A glutamate in a loop, just ahead of a proline and two glycines, is the landmark of this acidic site. The target is an Activator of Hsp90 ATPase homologue 1/2-like C-terminal domain-containing protein from Actinomycetota, and the binder is an antibody Fv. All structures and effects here come from computer predictions, with nothing measured.

Target: MTRSVELDAAPAAVWDALTEDALLGEWLADEVELEAEPGGEIVCRYADGEERRGEVELVEEAERLAWSWWRGDDAGPSRVELVLDPVAEGTRLTVIETQSPVLETGALRATGPLLIAGAHGTDWGPPLARLRAAVRLVLA

Starting Fv: VH: EVKLLESGGGLVKPGGSLKLSCTASGIPLKKHGMSWVRQIPEKRLEWVASIRYSSEIDYPDSVAGRFTISRDNVRNILYLQMSSLRSEDTALYYCARGGAFTYWGQGTLVTVSS VL: DIVMTQAAFSNPVTLGTSASISCRSTKSVNPNNFNAKFYWYLQKPGQSPQLLIYQITRRYSGVPNRFSSSGSGTDFTLRISRVEAEDVGVYYCAQRFEFPYTFGGGTKLEIK

Structure prediction before any mutation:
């Protein structure tokens, strides 16, 4: 899944909204703990009790942030990559989420025909709309 | 600048206890996963304990039940409480930042000898 | 436990030439094709270890581009082009795919 949004802020300001827990809590999840360094932890908690946990893979300040995470109950992990590109009046943010097909070895996981990558992926529409609104408020 | 400084090492008899400290400056410890890794005199590195940003804690079986990692986020100090020490626990003990051990202190030497 | 195996010594190298250090794991450390939990560390004489490579191939901040790393599954190689005197030390591979996290025994790079 790939989706882009244009944000009315410079890449550095957008980066704060992608890496600061309080700002992440305005758009990504209800509570976010993000350790923005390779091997760092990400934990997202939602009001319905859903929790996603994962690990940061890549941190390139104001350019790229990537992590992998789990929903915790049925599918293999997915990888999320956030790419920032400067544009004339702000930043284009691109979100790329890719599903892993299966856990290997040791872990007994079903890979049956109902393991559907898109079905466990994030609907990025609502969070990105919240991010765009939040970025405008920070600039004000 | 980030700085990690271990202290509290020394000579201790088998069965004894020792508490190591890692004082951090330049970063808030609460914002990072932290680990203890030891270097055995024959050059091997061995992971000993981790506390995640979420405060989840993990140990290898070799020290589980004997060592306790903790942190004081107000004083910015990471601890390793060691008990029931054995001769094989003799090592240089490092604290390290992050899940990828991205920054290491200089180490504190623990010698367990009868 | 995942065992990480390295030879204790590299072949001694002449300054300015290339060196290669191998690491093998008893189990794959990236079975999902995501976030490979494989690392290289350098311990220079008298110093603490320092991170060189994470996620199999990515250089950590400040690591010169003469360092490169490749591999997949269970076999990994660190290459150093144009070896410099400052590259002397012991190179450790490591995995964080499963507990306990484990390190290789270290490979000492020597200059002729």
């Amino acid at each position: 899944m790939t989706r882009s949004v244009e944000l009315d802020a410079a890449p550095a300001a957008v980066w704060d909204a992608l890496t600061e827990d309080a700002l992440l809590g305005e758009w990504l999840a209800d509570e976010v703990e993000l350790e923005a360094e390779p091997g760092g932890e990400i934990v997202c908690r939602y009001a319905d009790g859903e929790e996603r946990r994962g690990e940061v893979e890549l941190v390139e300040e104001a350019e790229r942030l990537a992590w992998s995470w789990w929903r915790g109950d049925d599918a293999g992990p997915s990888r999320v990559e956030l790419v920032l590109d400067p544009v004339a009046e702000g930043t284009r943010l691109t979100v790329i989420e890719t599903q892993s097909p299966v856990l290997e070895t040791g872990a007994l996981r079903a890979t049956g025909p109902l393991l559907i990558a898109g079905a466990h992926g994030t609907d990025w529409g609502p969070p990105l709309a919240r991010l765009r609104a939040a970025v405008r408020l920070v600039l004000a | 600048e980030v700085k990690l400084l271990e202290s509290g090492g020394g000579l201790v008899k088998p069965g004894g206890s020792l508490k190591l400290s890692c004082t951090a400056s330049g970063i808030p410890l609460k914002k990072h996963g932290m680990s203890w890794v030891r270097q055995i005199p024959e050059k091997r590195l061995e992971w000993v304990a981790s506390i995640r940003y979420s405060s989840e804690i993990d140990y290898p079986d070799s020290v589980a039940g004997r060592f306790t990692i903790s942190r004081d986020n107000v004083r910015n100090i990471l601890y390793l409480q060691m008990s029931s020490l054995r001769s094989e626990d003799t090592a240089l003990y490092y604290c390290a930042r992050g899940g990828a051990f991205t920054y290491w202190g200089q180490g504190t030497l623990v010698t367990v000898s009868s | 436990d995942i065992v990480m195996t390295q030879a204790a010594f590299s072949n001694p190298v002449t300054l300015g030439t290339s060196a290669s250090i191998s690491c093998r794991s008893t189990k794959s450390v990236n079975p999902n094709n995501f976030n490979a939990k494989f690392y290289w560390y350098l311990q220079k004489p008298g110093q603490s270890p320092q991170l060189l490579i994470y996620q199999i191939t990515r250089r950590y901040s400040g690591v010169p581009n003469r360092f490169s790393s490749s591999g997949s599954g269970t076999d990994f190689t660190l290459r150093i082009s144009r070896v410099e005197a400052e590259d002397v030390g012991v190179y450790y591979c490591a995995q964080r795919f499963e507990f306990p996290y484990t390190f290789g025994g270290g490979t000492k790079l020597e200059i002729k």

Numbering is sequential along each chain. Antibody residues are marked VH or VL, and unmarked ones belong to the target. That glutamate is Glu37, initially held by VH His32 and VH Arg97. Each mutant is made from, and compared with, the best design so far, called the parent sequence.

The first mutant has serine in place of VH Thr102, a CDR-H3 residue that grazes Glu37 and Pro38. It is predicted to be neutral and is not kept. Serine still brushes Glu37, so the missing methyl seems to matter little here.

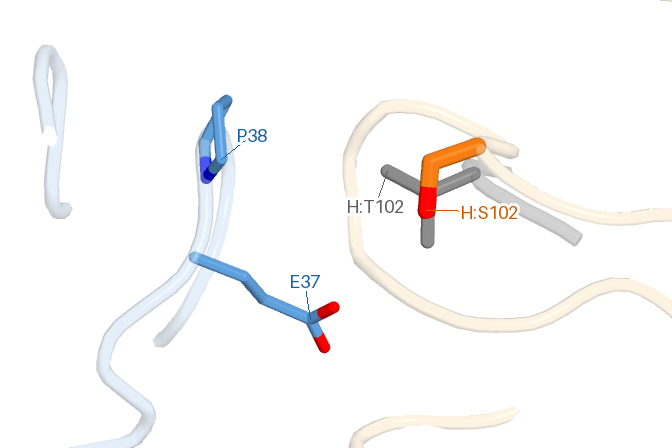
Serine in place of VH Thr102 by Glu37 and Pro38, with the old side chain gray, the new one orange and the target blue. In every panel, a dashed line is a polar contact in that particular model; the description keeps to bonds found in a majority of the models.

Next come tyrosine in place of VH Arg52, asparagine in place of VH Tyr53 and aspartate in place of framework residue VL Tyr54. VH Arg52 rests on Glu41, VH Tyr53 hydrogen-bonds to Asp21 and covers Glu33 through Glu35, and VL Tyr54 lies against Pro38. This mutant scores far below the parent sequence, with no reliable binding mode. Losing two existing rings and making the Fv more negative against an acidic surface could both contribute.

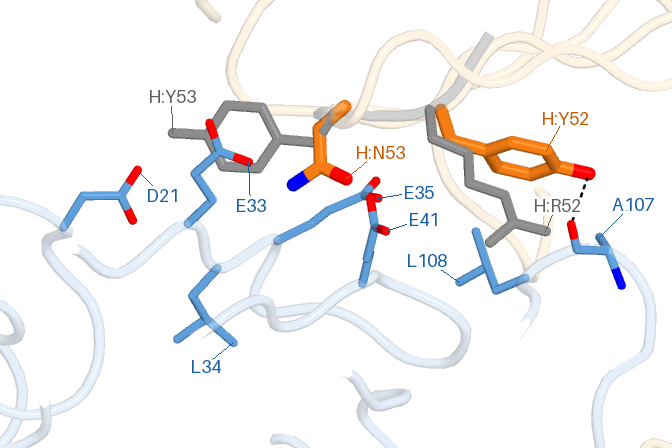
Tyrosine in place of VH Arg52 and asparagine in place of VH Tyr53, with Asp21, Glu33, Leu34, Glu35 and Glu41.

Another mutant puts asparagine in place of both VH Ser54, which hydrogen-bonds to Glu41, and VH Arg97, the salt-bridge partner of Glu37. Serine again replaces VH Thr102. The combination is predicted to be strongly deleterious, and its placement is uncertain. Since the serine is neutral alone, suspicion falls on the asparagines, especially the one that removes the salt bridge.

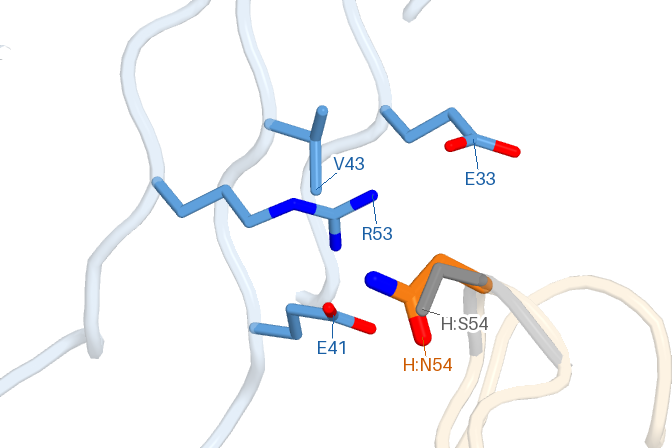
Asparagine in place of VH Ser54, overlaid on the earlier pose near Glu33, Glu41, Val43 and Arg53.

Now histidine goes in place of both VH Ser54, beside Glu41, and VL Asn32, which leans on Leu103. The pair scores below the parent sequence. VH His54 meets Glu33 and hydrogen-bonds to Glu41, though the backbone bond is gone, while VL His32 touches Pro77. VH Glu56 loses its salt bridge to the target's Arg53, and VL Phe34 leaves Ser78 and Gln99, so the larger rings may disturb neighboring contacts.

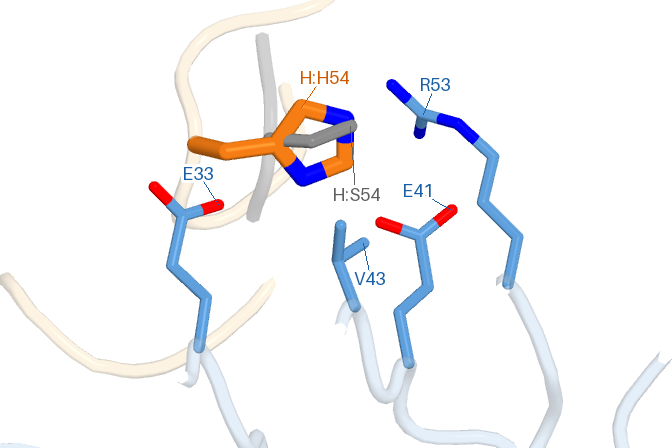
Histidine in place of VH Ser54, with Glu33, Glu41, Val43 and Arg53.

In CDR-H3, take tyrosine in place of VH Gly99, which skims Glu35 and Gly39, and aspartate in place of VH Thr102, near Glu37 and Pro38. The predicted effect is strongly deleterious, and no dependable pose emerges. Tyrosine may be too bulky, and aspartate may repel Glu37.

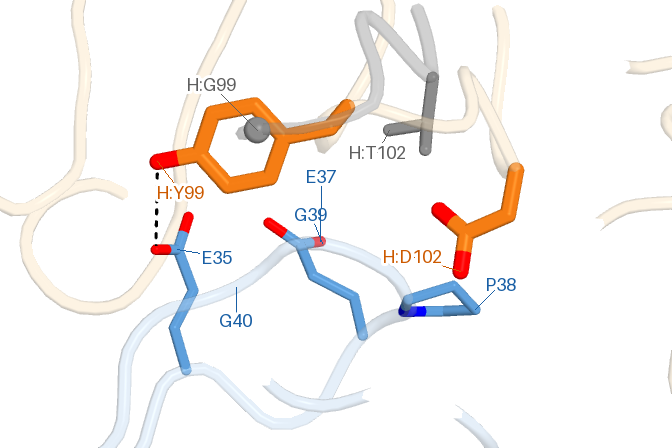
Tyrosine in place of VH Gly99 and aspartate in place of VH Thr102, by Glu35 and Glu37 through Gly40.

Lysine in place of VH Tyr53, the partner of Asp21, comes with proline in place of VH Gly98 and serine in place of VH Thr102, both in light contact around Glu37. The mutant scores far below the parent sequence and cannot be placed with confidence. Lysine ought to suit the nearby acids, so proline distorting CDR-H3 is a plausible cause, though it is not tested alone.

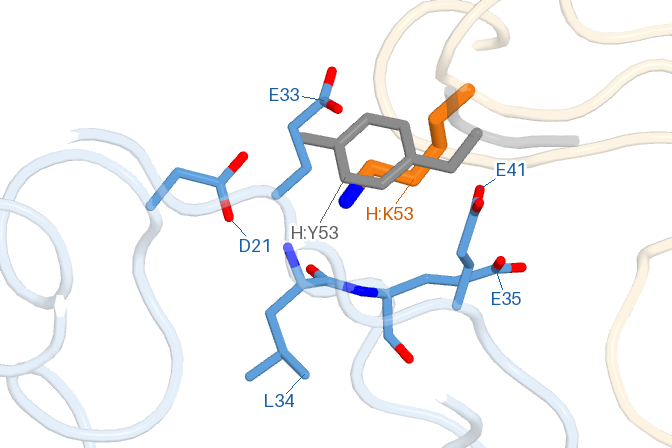
Lysine in place of VH Tyr53, overlaid on the earlier pose near Asp21, Glu33, Leu34, Glu35 and Glu41.

The next set is phenylalanine in place of VH Tyr53, tyrosine in place of VH Arg97 and leucine in place of VL Gln55. The old residues make polar contacts with Asp21, Glu37 and Glu57, respectively. This is predicted to be highly deleterious, leaving the pose unresolved. Each change removes a donor or charge facing a carboxylate, which probably makes those acids costly to bury.

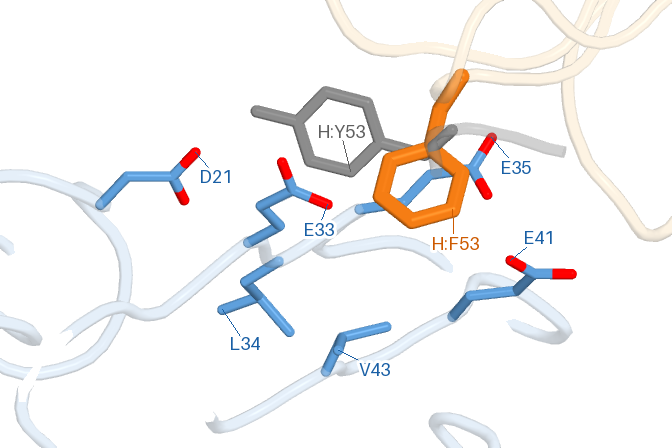
Phenylalanine in place of VH Tyr53, with Asp21, Glu33, Leu34, Glu35, Glu41 and Val43.

Then there is histidine in place of VH Lys31, leucine in place of VH Arg52 and tyrosine in place of VH Gly99. VH Arg52 touches Glu41, and the other two just reach Glu35. The result scores far below the parent sequence, without a convincing pose. Lost positive charge may contribute, as may crowding by VH Tyr99, now present in two poorly scoring mutants.

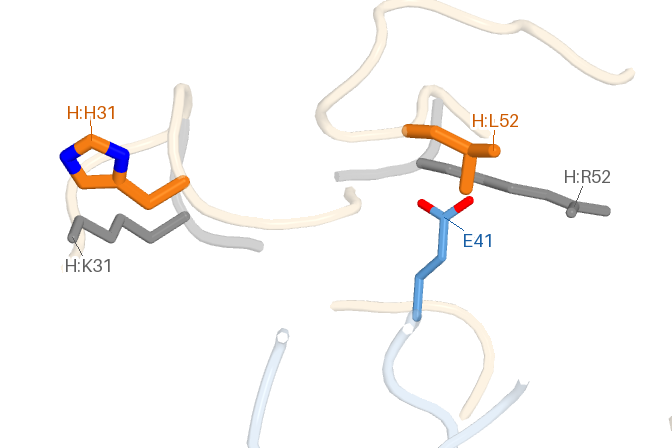
Histidine in place of VH Lys31 and leucine in place of VH Arg52, overlaid on the earlier pose near Glu41.

Consider serine in place of VH Gly33, proline in place of VH Gly99 and tyrosine in place of VL Arg58. VH Gly33 bonds to Glu35 through its backbone, VH Gly99 skims Glu35 and Gly39, and VL Arg58 rests on Leu58, close to Arg64 and Arg79. This is predicted to be beneficial and becomes the parent sequence.

VH Ser33 adds a side-chain hydrogen bond to Glu35, and VH Pro99 fits against Glu35, Gly39 and Gly40. VL Tyr58 keeps the Leu58 contact without the like-charge pairing. More of CDR-H3 settles onto Glu37 and Pro38, while CDR-H2 loosens from Glu41. Closer fit and reduced repulsion could both help, but the credit cannot be divided.

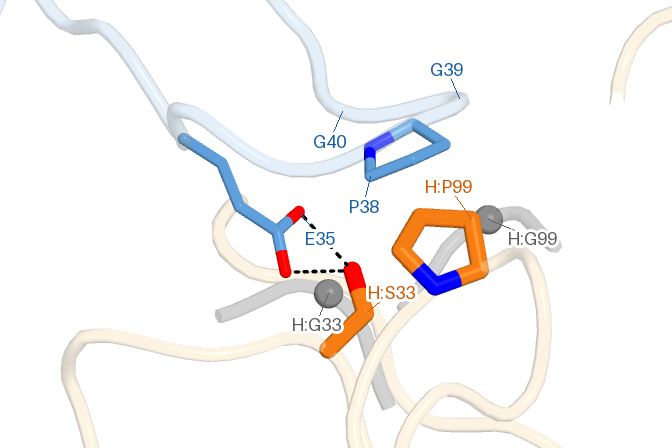
Serine in place of VH Gly33 and proline in place of VH Gly99, with Glu35, Pro38, Gly39 and Gly40.

On that background come arginine in place of VH Tyr53, still hydrogen-bonded to Asp21, and tyrosine in place of VL Lys37, salt-bridged to Glu55. The mutant scores above the parent sequence, and both changes carry forward. VH Arg53 forms a salt bridge with Asp21 and a hydrogen bond to the Leu34 backbone, a double role that suits a guanidinium group. VL Tyr37 lies against Glu55 and hydrogen-bonds to it. Either change could drive the gain.

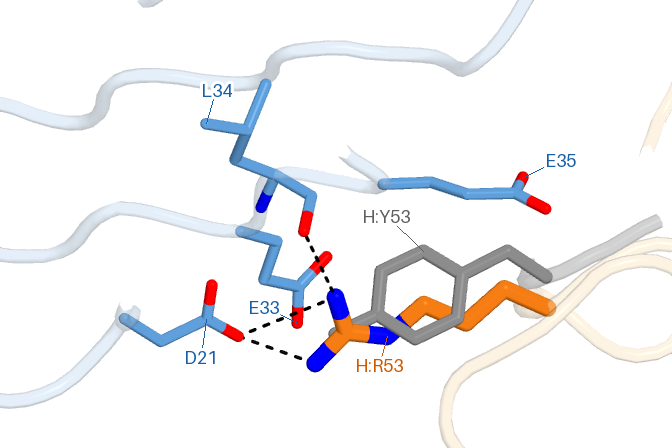
Arginine in place of VH Tyr53, with Asp21, Glu33, Leu34 and Glu35.

The following mutant has arginine in place of VH Gly98, histidine in place of VL Tyr37 and proline in place of VL Gln55. The glycine grazes Glu35 and Glu37, the tyrosine holds Glu55, and the glutamine now rests on Glu57. The prediction is strongly deleterious, with no trustworthy pose. Arginine may not fit, histidine may fall short of Glu55, or proline may strain CDR-L2.

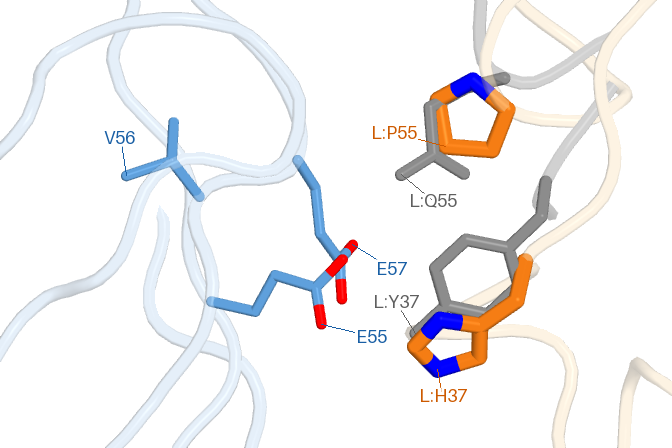
Histidine in place of VL Tyr37 and proline in place of VL Gln55, with Glu55, Val56 and Glu57.

Tyrosine in place of VL Phe34 is paired with lysine in place of VL Tyr58. The phenylalanine nestles among Ser68, Pro77, Ser78, Arg79 and Ser100, while VL Tyr58 covers Glu57 and Leu58. Together they score far below the parent sequence. The pose shifts, leaving VL Tyr34 on Pro77 and Val102 and VL Lys58 hardly reaching Glu57. The pocket may lack room for a hydroxyl, and lysine restores positive charge near the target's arginines.

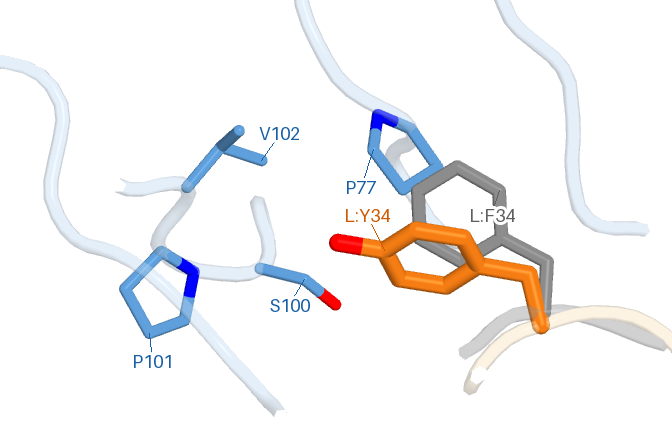
Tyrosine in place of VL Phe34, with the old binder overlaid on the new pose near Pro77, Ser100, Pro101 and Val102.

Serine in place of VL Thr57 alters a CDR-L2 residue with no persistent target contact. The change is predicted to be neutral and is dropped. Serine makes no steady contact either, which likely explains the indifference.

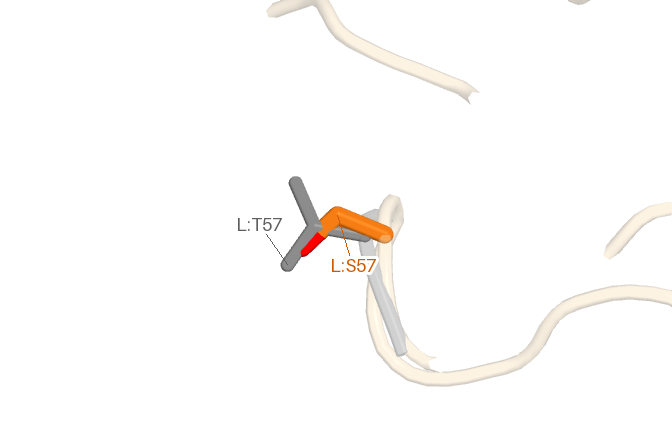
Serine in place of VL Thr57, with no target residue close enough to draw.

Aspartate in place of VL Pro31 changes a CDR-L1 residue that brushes Leu103. It is predicted to be beneficial and is kept. The aspartate has no lasting target contact, but VL Asn33 now rests on Pro77. Removing proline may let the loop settle differently, though the contacts do not fully explain the gain.

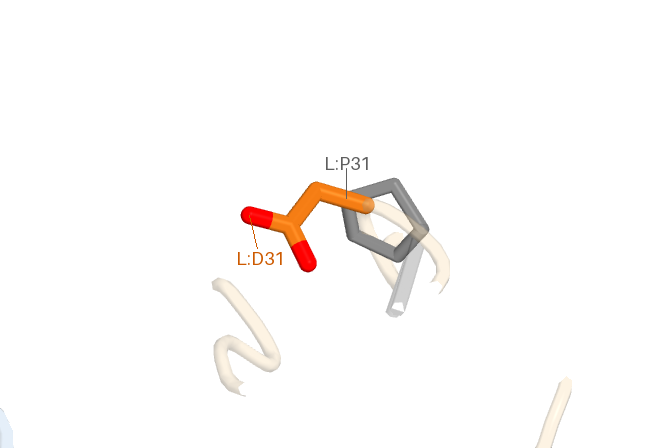
Aspartate in place of VL Pro31, with no target residue close enough to draw.

That mutant is the best overall, scoring far above the start with a confidently predicted interface. It carries VH Ser33, Arg53 and Pro99, plus VL Asp31, Tyr37 and Tyr58.

Final Fv: VH: EVKLLESGGGLVKPGGSLKLSCTASGIPLKKHSMSWVRQIPEKRLEWVASIRRSSEIDYPDSVAGRFTISRDNVRNILYLQMSSLRSEDTALYYCARGPAFTYWGQGTLVTVSS VL: DIVMTQAAFSNPVTLGTSASISCRSTKSVNDNNFNAYFYWYLQKPGQSPQLLIYQITYRYSGVPNRFSSSGSGTDFTLRISRVEAEDVGVYYCAQRFEFPYTFGGGTKLEIK

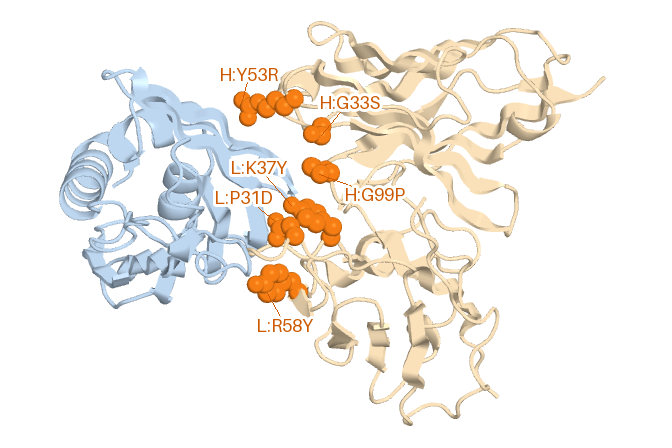
The final complex, with the target pale blue, the Fv pale orange and side chains that differ from the start as orange spheres.

For this target, the predictions favor giving its carboxylates suitable partners. That means arginine at VH 53 for Asp21, serine at VH 33 for Glu35, and VH His32 and VH Arg97 for Glu37. VL Tyr37 and VL Arg96 serve Glu55, while VL Gln55 and VL Tyr58 serve Glu57. The favored packing comes from compact VH Pro99 against Gly39 and Gly40, VL Tyr54 on Pro38 and Leu58, and VL Phe34 in the pocket by Pro77, with aspartate preferred to proline at VL 31.

The predictions lean against replacing VH Gly98, a large ring at VH 99, a hydroxyl on VL Phe34, positive charge at VL 58 and stripping polar partners from the acids. These cautions all come from combined changes, so each is tentative on its own.